Mutating a nanobody against a fibronectin type III domain

The target is a bacterial fibronectin type III domain-containing protein: MTRLNLITLAAMANAPAPPKGVTIEGAVTPNTTLKWQAQSGAAAYRVWWRSTTAPQWQHSRWVAADAMPANQLTLSNIVIDDWFFGVSAVSADGYESPVVFPGDPGSF

The starting nanobody, numbered sequentially like the target, is: QVQLQESGGGLVQPGGSLRLSCAASGRTSRIYIMGWFRQAPGKGREFVASIITKIKGTDYTDSVKGRFTISRDNAKNTMYLQMNNLKPEDTATYYCARDDAGISEGDEDGYDHWGQGTQVTVSS

Co-folded model of the target and the binder:
């Protein structure tokens, strides 16, 4: 019988809800823009991306919850067709939600 | 008005260590991103590391992971870059930068405020 790690349970309970409404744009530009809905309890978000051939996330960027513009990030010279993307939310204490892929059905 | 001042650069042998400091003026309640960039002669300015304020969020370029550590002392409003196991290819002018919009793109276009730079030279 497998027991859950108490620290892992505390981290999941203290993380913000995963971002909702994650969308992606960039079909005819060298850039990729991600947008998401604000999450209660998030101090920041991480935008993740990896090569379509990579098994793990390779890169990330932080976006503050009070960033201008809010709840979005444009990645310059990151061509949308070459990468997979995701967004996670992070609390002020550093607890991180699961990474959410854009809402395209083929992307989950 | 935000002003940034780097210090701690110098000449060091390969394998050596340096700690850079970036003293910042001006405080805000907003979360923002501070970063280090470097520029070797004849090259463009490249991203080295960043830290998001008020949480423990850091990012590094691949060539410095495991060797460089970015940190911040909130009481002193000062950012640090601990550089260990320095290599000749780390030779550059190092700049600290601050992004007040709270967005980090990993290139210089995303940063609003810059220091004047401090020279790091790694040579035997």
């Amino acid at each position: 019988m497998t027991r859950l790690n108490l620290i892992t349970l505390a981290a999941m309970a203290n993380a913000p809800a995963p971002p909702k409404g994650v969308t992606i744009e960039g079909a005819v530009t060298p850039n990729t823009t991600l947008k998401w809905q604000a999450q209660s309890g998030a101090a920041a978000y991480r935008v993740w991306w990896r090569s379509t051939t990579a098994p793990q996330w390779q890169h990330s960027r932080w976006v503050a919850a009070d960033a201008m513009p809010a709840n979005q990030l444009t990645l310059s010279n990151i061509v949308i067709d070459d990468w997979f993307f995701g967004v996670s939310a992070v609390s002020a204490d550093g607890y991180e939600s699961p990474v959410v892929f854009p809402g395209d059905p083929g992307s989950f | 008005q935000v002003q940034l001042q780097e210090s701690g650069g110098g000449l060091v042998q390969p394998g050596g260590s340096l700690r850079l400091s970036c003293a910042a003026s001006g405080r805000t309640s907003r979360i923002y991103i501070m970063g280090w960039f470097r520029q070797a002669p004849g090259k463009g300015r490249e991203f080295v590391a960043s830290i998001i304020t008020k949480i423990k969020g850091t990012d590094y370029t691949d060539s410095v992971k495991g060797r460089f550590t970015i940190s911040r002392d909130n009481a002193k409003n000062t950012m640090y870059l601990q550089m260990n196991n320095l290599k000749p290819e780390d030779t550059a002018t190092y700049y600290c930068a601050r992004d007040d919009a709270g967005i980090s793109e990993g290139d210089e276009d995303g940063y609003d405020h810059w220091g004047q730079g401090t020279q790091v030279t790694v040579s035997s």

Every structure and outcome here is a computed prediction, and no affinity has been measured.

Problem: What do T58->S, I103->A and G106->L do to the starting nanobody, our first template? T58 grazes target R46 and W62, I103 rests against target A67, and G106 brushes target R61.

Solution: The prediction is essentially unchanged, so the template stays. S58 still grazes W62, while A103 and L106 make no lasting contact. Binder K56 picks up target A92 and D93, which may offset the lost isoleucine contact.

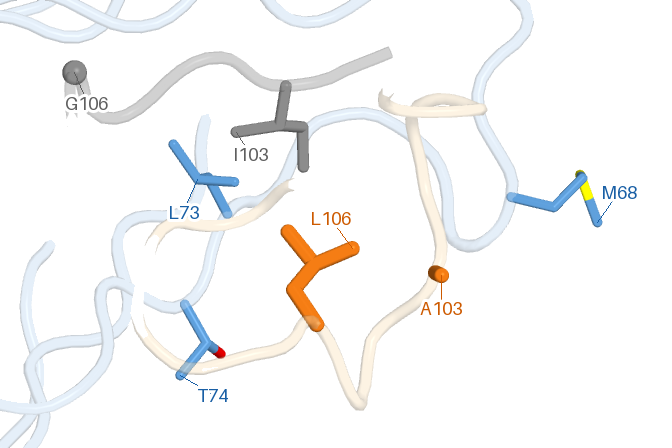
I103->A and G106->L near target M68, L73 and T74, with the old binder overlaid on the new pose, old side chains in gray, new ones in orange and target residues in blue. These views use one predicted model apiece and draw its polar contacts as dashes; the text goes by what most predictions agree on, which may be fewer bonds.

Problem: Binder G57, in CDR2, lies just within reach of target W62. How does G57->L fare?

Solution: It is a predicted loss, and the binder can no longer be placed reliably. Glycine takes little room and allows unusual backbone angles, and the loop may need either property.

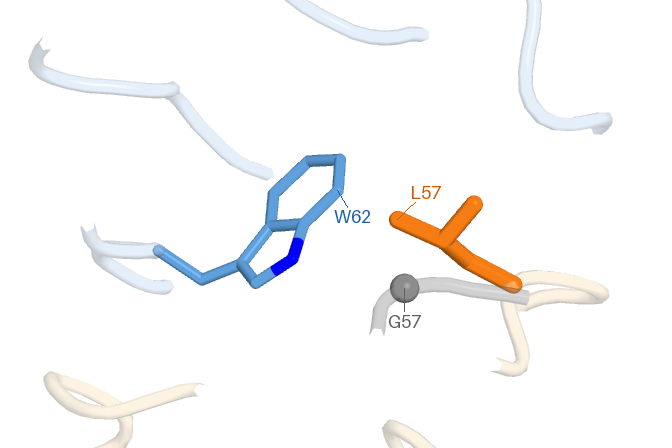
G57->L beside target W62.

Problem: What follows from R30->V, T58->N and S104->Y? R30 forms a salt bridge and a hydrogen bond with target D66, T58 skims target R46 and W62, and S104 pairs backbones with W62.

Solution: A predicted loss follows, with no dependable model of the complex. Valine cannot form the salt bridge and tyrosine may crowd the backbone pairing, but the mutations cannot be judged separately.

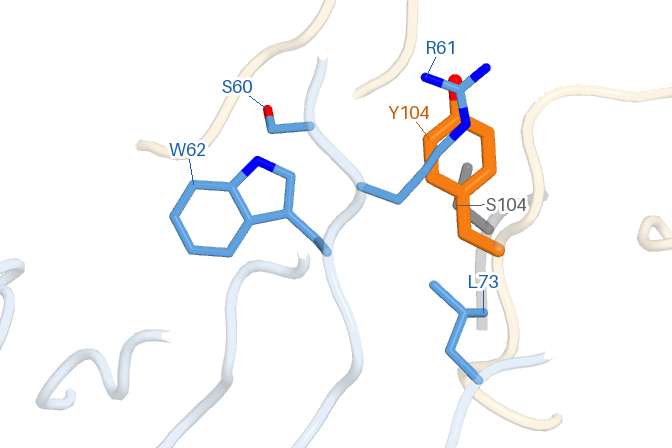
S104->Y overlaid on the template's pose, near target S60, R61, W62 and L73.

Problem: Binder I31 touches target A43 and A64, I55 touches target W62 and A92, and the backbone of E105 hydrogen-bonds to target R61. What about I31->V, I55->Y and E105->Q?

Solution: Together they give a predicted loss and an uncertain binding position. Tyrosine may be too bulky at 55, or removing a negative charge near R61 may be costly.

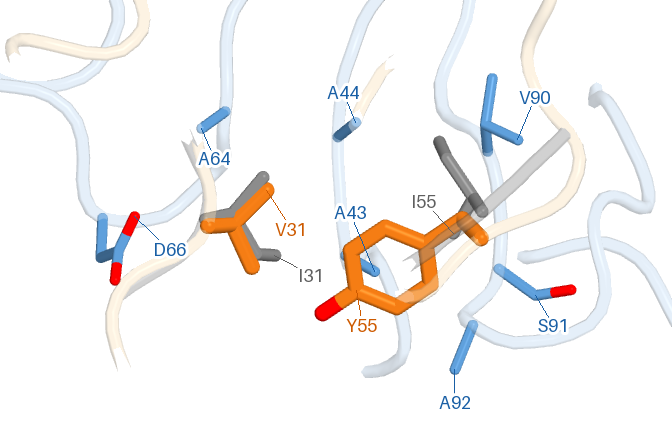
I55->Y and I31->V near target A43, A64, D66 and A92.

Problem: How does the template take I33->L, T58->P and I103->D? I33 leans on target W62, T58 lightly meets target R46 and W62, and I103 sits against target A67.

Solution: The result is a predicted loss, without a trustworthy pose to inspect. Since alanine was tolerated at 103, losing isoleucine seems an insufficient explanation. A charge among nonpolar neighbors, or proline's constraint on the backbone, could be responsible.

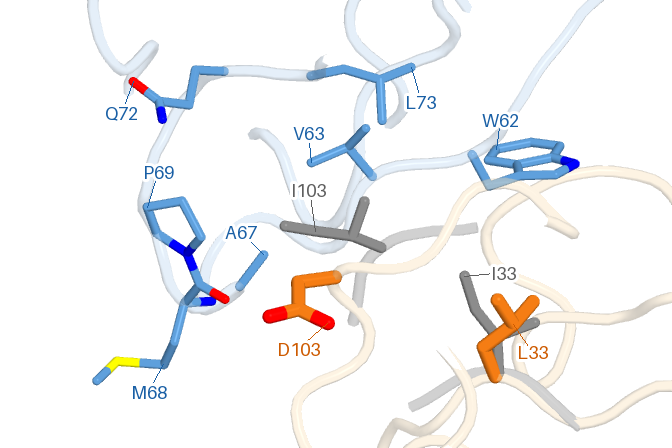
I103->D and I33->L overlaid on the template's pose, near target W62, V63, A67 and L73.

Problem: What happens with I31->S, K56->P and A101->R? I31 lies against target A43 and A64, K56 has no regular partner, and A101 pairs backbones with target M68.

Solution: This is a predicted gain and becomes the template. S31 hydrogen-bonds through its backbone to target D66, P56 meets target G94, and R101 keeps the backbone bond to M68, which binder R30 now touches too. A small polar residue plausibly suits the surroundings of D66, though the three mutations share the credit.

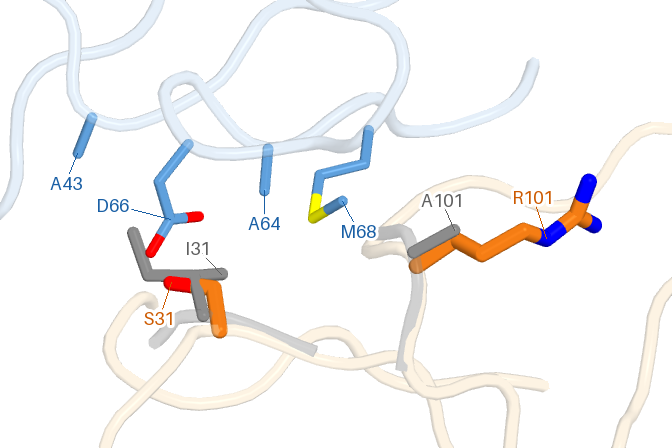
I31->S and A101->R near target A43, A64, D66 and M68.

Problem: Binder I33 now only grazes target W62, I52 touches target W62 and A64, and I55 touches W62 and target A92. What comes of I33->V, I52->L and I55->V?

Solution: The design makes a predicted gain, and all three mutations are carried forward. V33 has no persistent contact, L52 keeps both partners, and V55 shifts to target A43 and A44. Binder S104 adds hydrogen bonds to target R61 and W62. These modest changes in shape may let the loops settle more snugly.

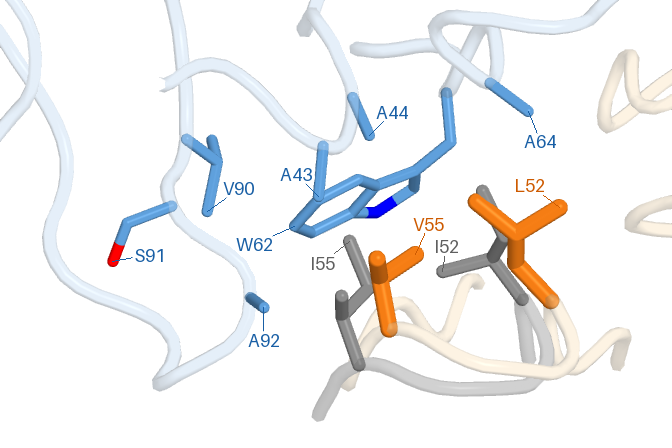
I55->V and I52->L near target A43, A44, W62 and A64.

Problem: Binder G106, in CDR3, has only a glancing contact with target R61. What does G106->E do alone?

Solution: It brings a large predicted gain and joins the template. E106 holds no target residue consistently, so its contacts do not explain the result. Elsewhere, binder V55 reaches target A64 as L52 leaves it, and P56 adds target W62 and V90. A negative charge near R61 may help, or glutamate may favor a useful loop shape.

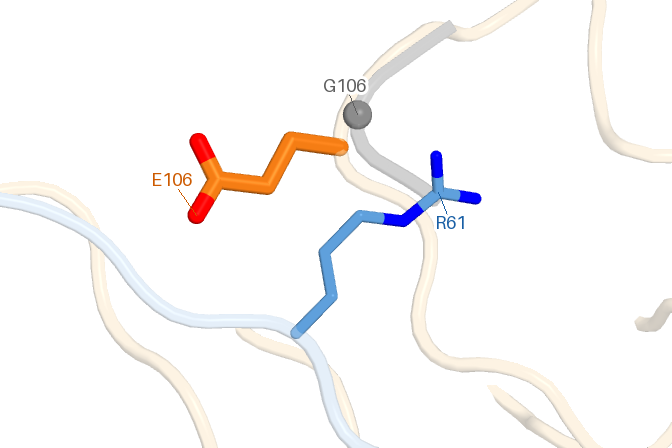
G106->E near target R61.

Problem: Binder P56 now nestles against target W62, V90 and A92. What is the effect of P56->L?

Solution: The prediction holds level, and proline stays. L56 makes no lasting contact, but its neighbors seem to compensate. Binder K54 forms a salt bridge with target D66, L52 regains target A64, and V55 trades A64 for W62.

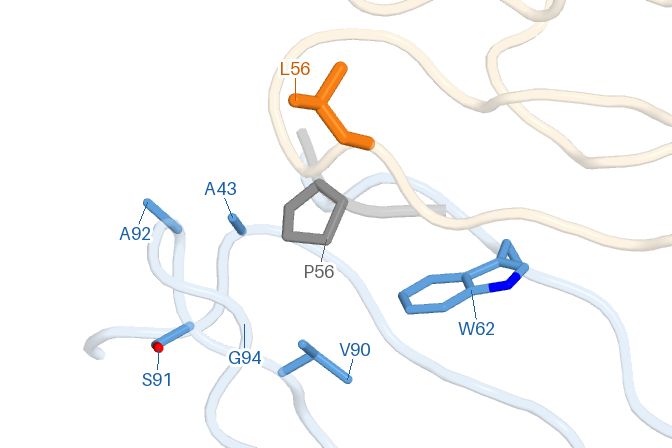
P56->L near target W62, V90 and A92.

Problem: Binder S29, in CDR1, just brushes target D66. How does the much larger side chain of S29->W fare?

Solution: There is no appreciable predicted change, and the template stands. W29 also only brushes D66, so the ring probably lies outside the interface.

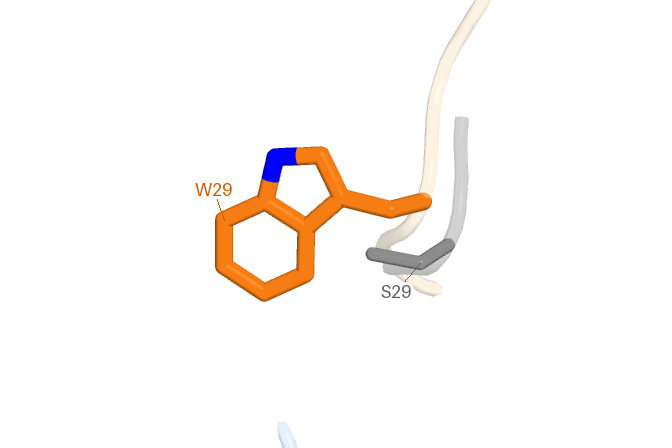
S29->W, with no target residue close enough to draw.

Problem: What do R30->S, K54->N and E105->T do? R30 bonds to the backbone of target D66 and touches target M68, K54 has no stable partner, and E105 forms a salt bridge with target R61.

Solution: They produce a predicted loss. S30 and T105 keep only faint contact with D66 and R61 respectively, and binder P56 leaves target W62 and V90. N54 bonds to the backbone of target A43, apparently too little to replace what the two long, charged side chains provided.

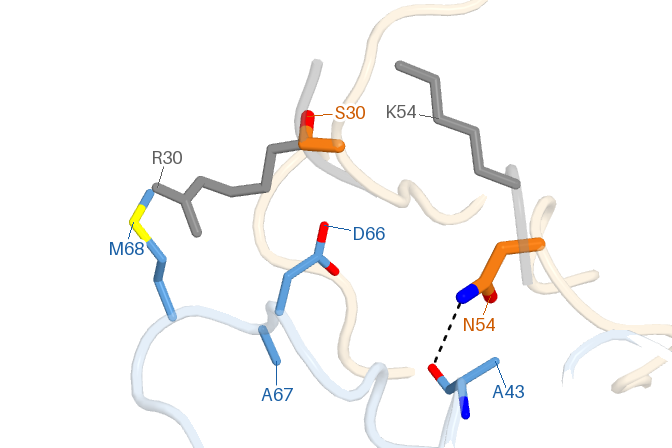
R30->S and K54->N near target A43, D66 and M68.

Problem: Binder T53, E106 and D109 all lack a steady hold on the target. What follows from T53->S, E106->T and D109->E?

Solution: A predicted loss results. T106 grazes target R61, while S53 and E109 remain unengaged. Binder V55 loses target A64 and P56 loses target W62 and V90, the contacts that arrived with E106, although K54 gains a salt bridge to target D66. Removing E106 is the likeliest cause, given its earlier effect alone.

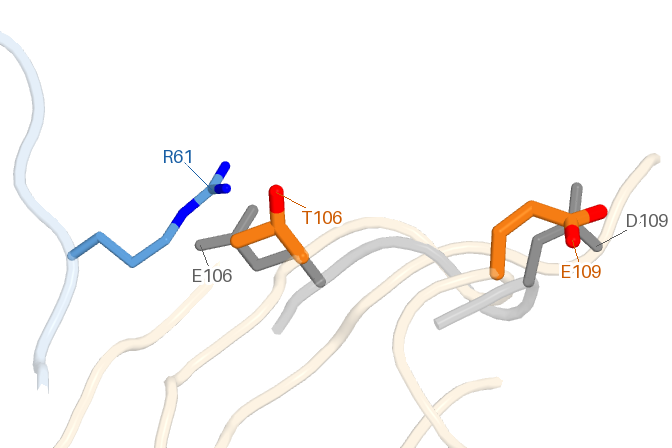
E106->T and D109->E near target R61.

Problem: What about R30->K, at the binder position that bonds to the backbone of target D66 and lies along target M68?

Solution: The predicted outcome is a tie, so arginine remains. K30 preserves both interactions, suggesting that either long, positive side chain can serve.

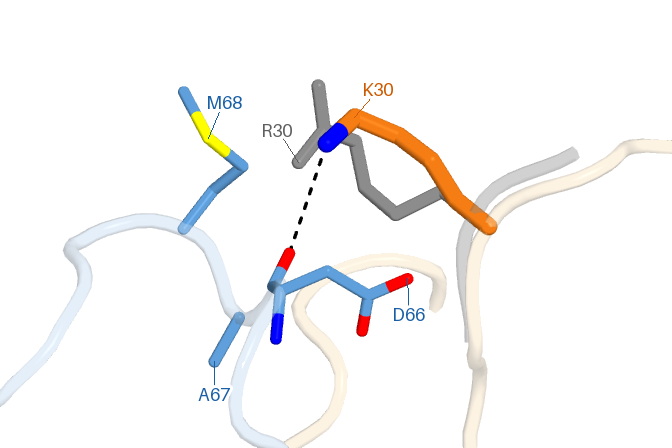
R30->K near target D66, A67 and M68.

Problem: Binder V55 fits against target A43, A44 and A64, G102 pairs backbones with A64, and E105 is salt-bridged to target R61. How do V55->Y, G102->L and E105->G fare?

Solution: The predicted loss is large, and no credible pose emerges. Tyrosine may overfill the alanine patch, leucine may obstruct the backbone pairing, and glycine cannot make the salt bridge. Both designs with Y55 also change E105, so these effects stay entangled.

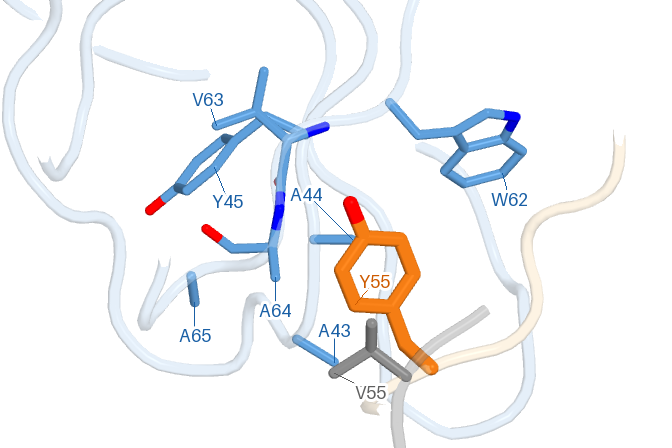
V55->Y overlaid on the template's pose, near target A43, A44, W62 and A64.

Problem: What happens with S31->L, L52->F and G57->S? S31 hydrogen-bonds to target D66 through backbone and side chain, L52 rests on target W62, and G57 skims that ring.

Solution: This combination suffers a large predicted loss. F52 spreads across target A44, W62 and A64, S57 bonds to W62, and binder Y32 engages D66. However, L31 loses its hold and binder V55 leaves all three target alanines. The larger phenylalanine may displace the valine, while leucine lacks serine's hydroxyl.

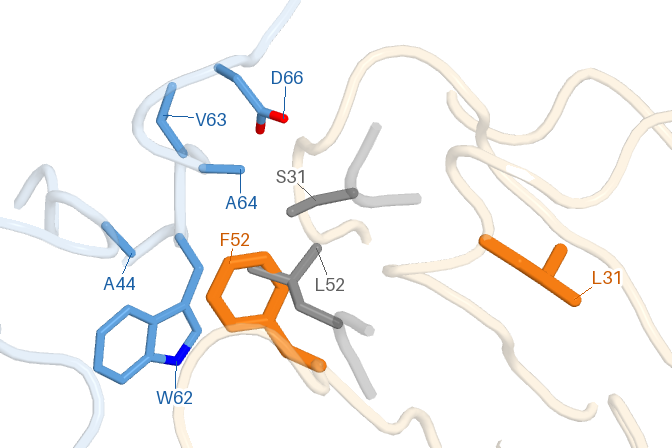
L52->F and S31->L near target A44, W62, A64 and D66.

Problem: Binder S29 lightly touches target D66, while G57 and D59 lightly touch target W62. What comes of S29->A, G57->Q and D59->F?

Solution: The outcome is a large predicted loss. A29 makes no regular contact, and Q57 and F59 both press against W62. Binder Y32 gains target A64 and D66, but S31 loses its bonds to D66 and V55 loses target A43. Extra bulk around W62 may push the binder out of position.

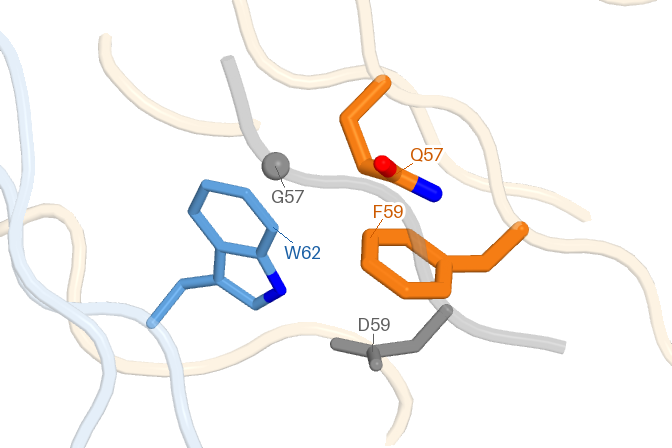
D59->F and G57->Q beside target W62.

Problem: What does P56->K do, restoring the starting lysine where proline contacts target W62, V90 and A92?

Solution: Neither gain nor loss is predicted, and the template is retained. K56 finds no lasting partner, and binder L52, K54 and V55 rearrange as they did with leucine. Proline's own contacts therefore appear replaceable.

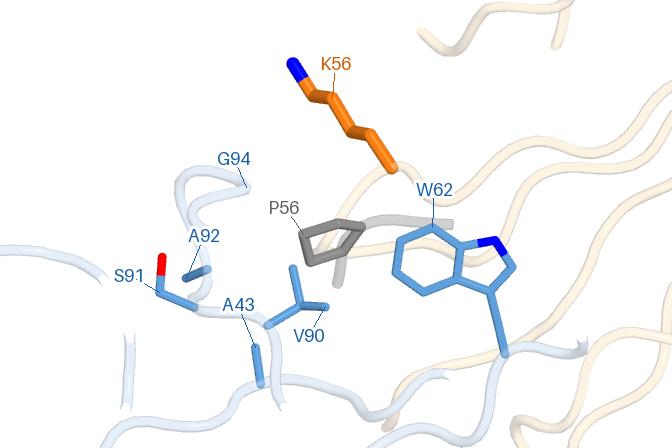
P56->K near target W62, V90 and A92.

Problem: How do R30->H, G57->N and S104->D fare? R30 contacts target D66 and M68, G57 grazes target W62, and S104 touches W62 while hydrogen-bonding to it and to target R61.

Solution: A large loss is predicted. H30 keeps only M68, and N57 leans on W62. D104 retains its backbone pairing and contact with W62 but loses the other hydrogen bonds, and binder V55 and P56 shed contacts too. Aspartate cannot donate a hydrogen bond as serine's hydroxyl does, though any of the three mutations may contribute.

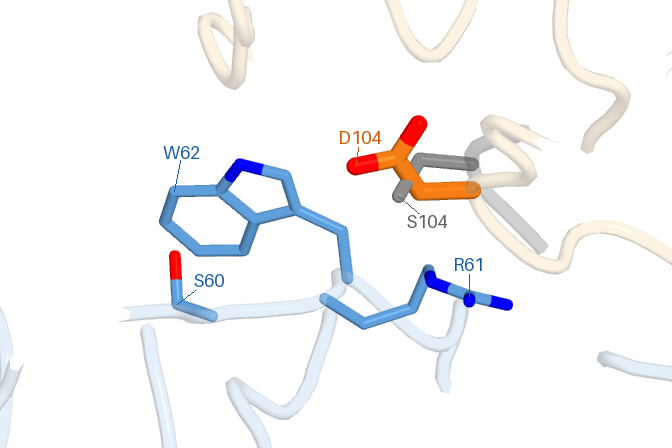
S104->D near target S60, R61 and W62.

The best design overall is the template completed by G106->E, which also carries I31->S, I33->V, I52->L, I55->V, K56->P and A101->R. It shows a large predicted gain over the start and has a confidently modelled interface.

Its sequence is: QVQLQESGGGLVQPGGSLRLSCAASGRTSRSYVMGWFRQAPGKGREFVASILTKVPGTDYTDSVKGRFTISRDNAKNTMYLQMNNLKPEDTATYYCARDDRGISEEDEDGYDHWGQGTQVTVSS

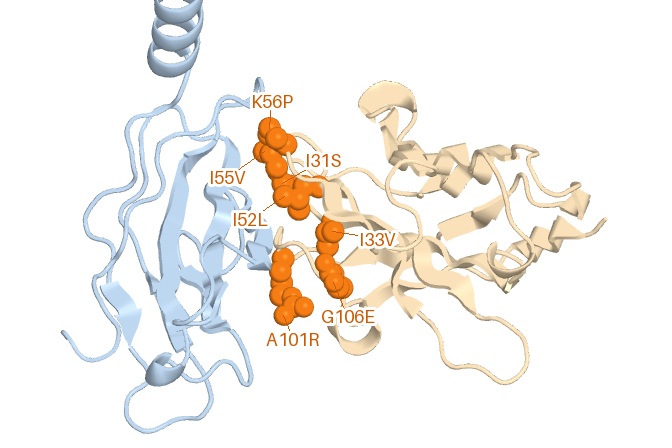
The whole final complex, with the target pale blue, the binder pale orange and side chains that differ from the start as orange spheres.

Against this target, the predictions favor a CDR3 whose backbone pairs with target M68, A64 and W62 through binder positions 101, 102 and 104. Small residues at 102 and 104 appear to suit that pairing, with a serine hydroxyl adding a bond, while nonpolar I103 lies against target V63 and L73. Target R61 is best met by glutamate at 105 for a salt bridge, and glutamate at 106 gives the clearest single predicted gain despite lacking a steady contact.

Around target D66 and M68, the predictions favor arginine or lysine at binder position 30 and serine at 31. In CDR2 they favor moderate aliphatic side chains, with L52 against target W62 and V55 against target A43, A44 and A64. Positions 29 and 56 are tolerant.

The main thing to avoid is replacing binder G57, since every design that does so is a predicted loss. Aromatic rings at 52, 55 or 59, removal of the charges at 30, 105 or 106, and replacement of S104 also accompany predicted losses, though only in combination with other mutations.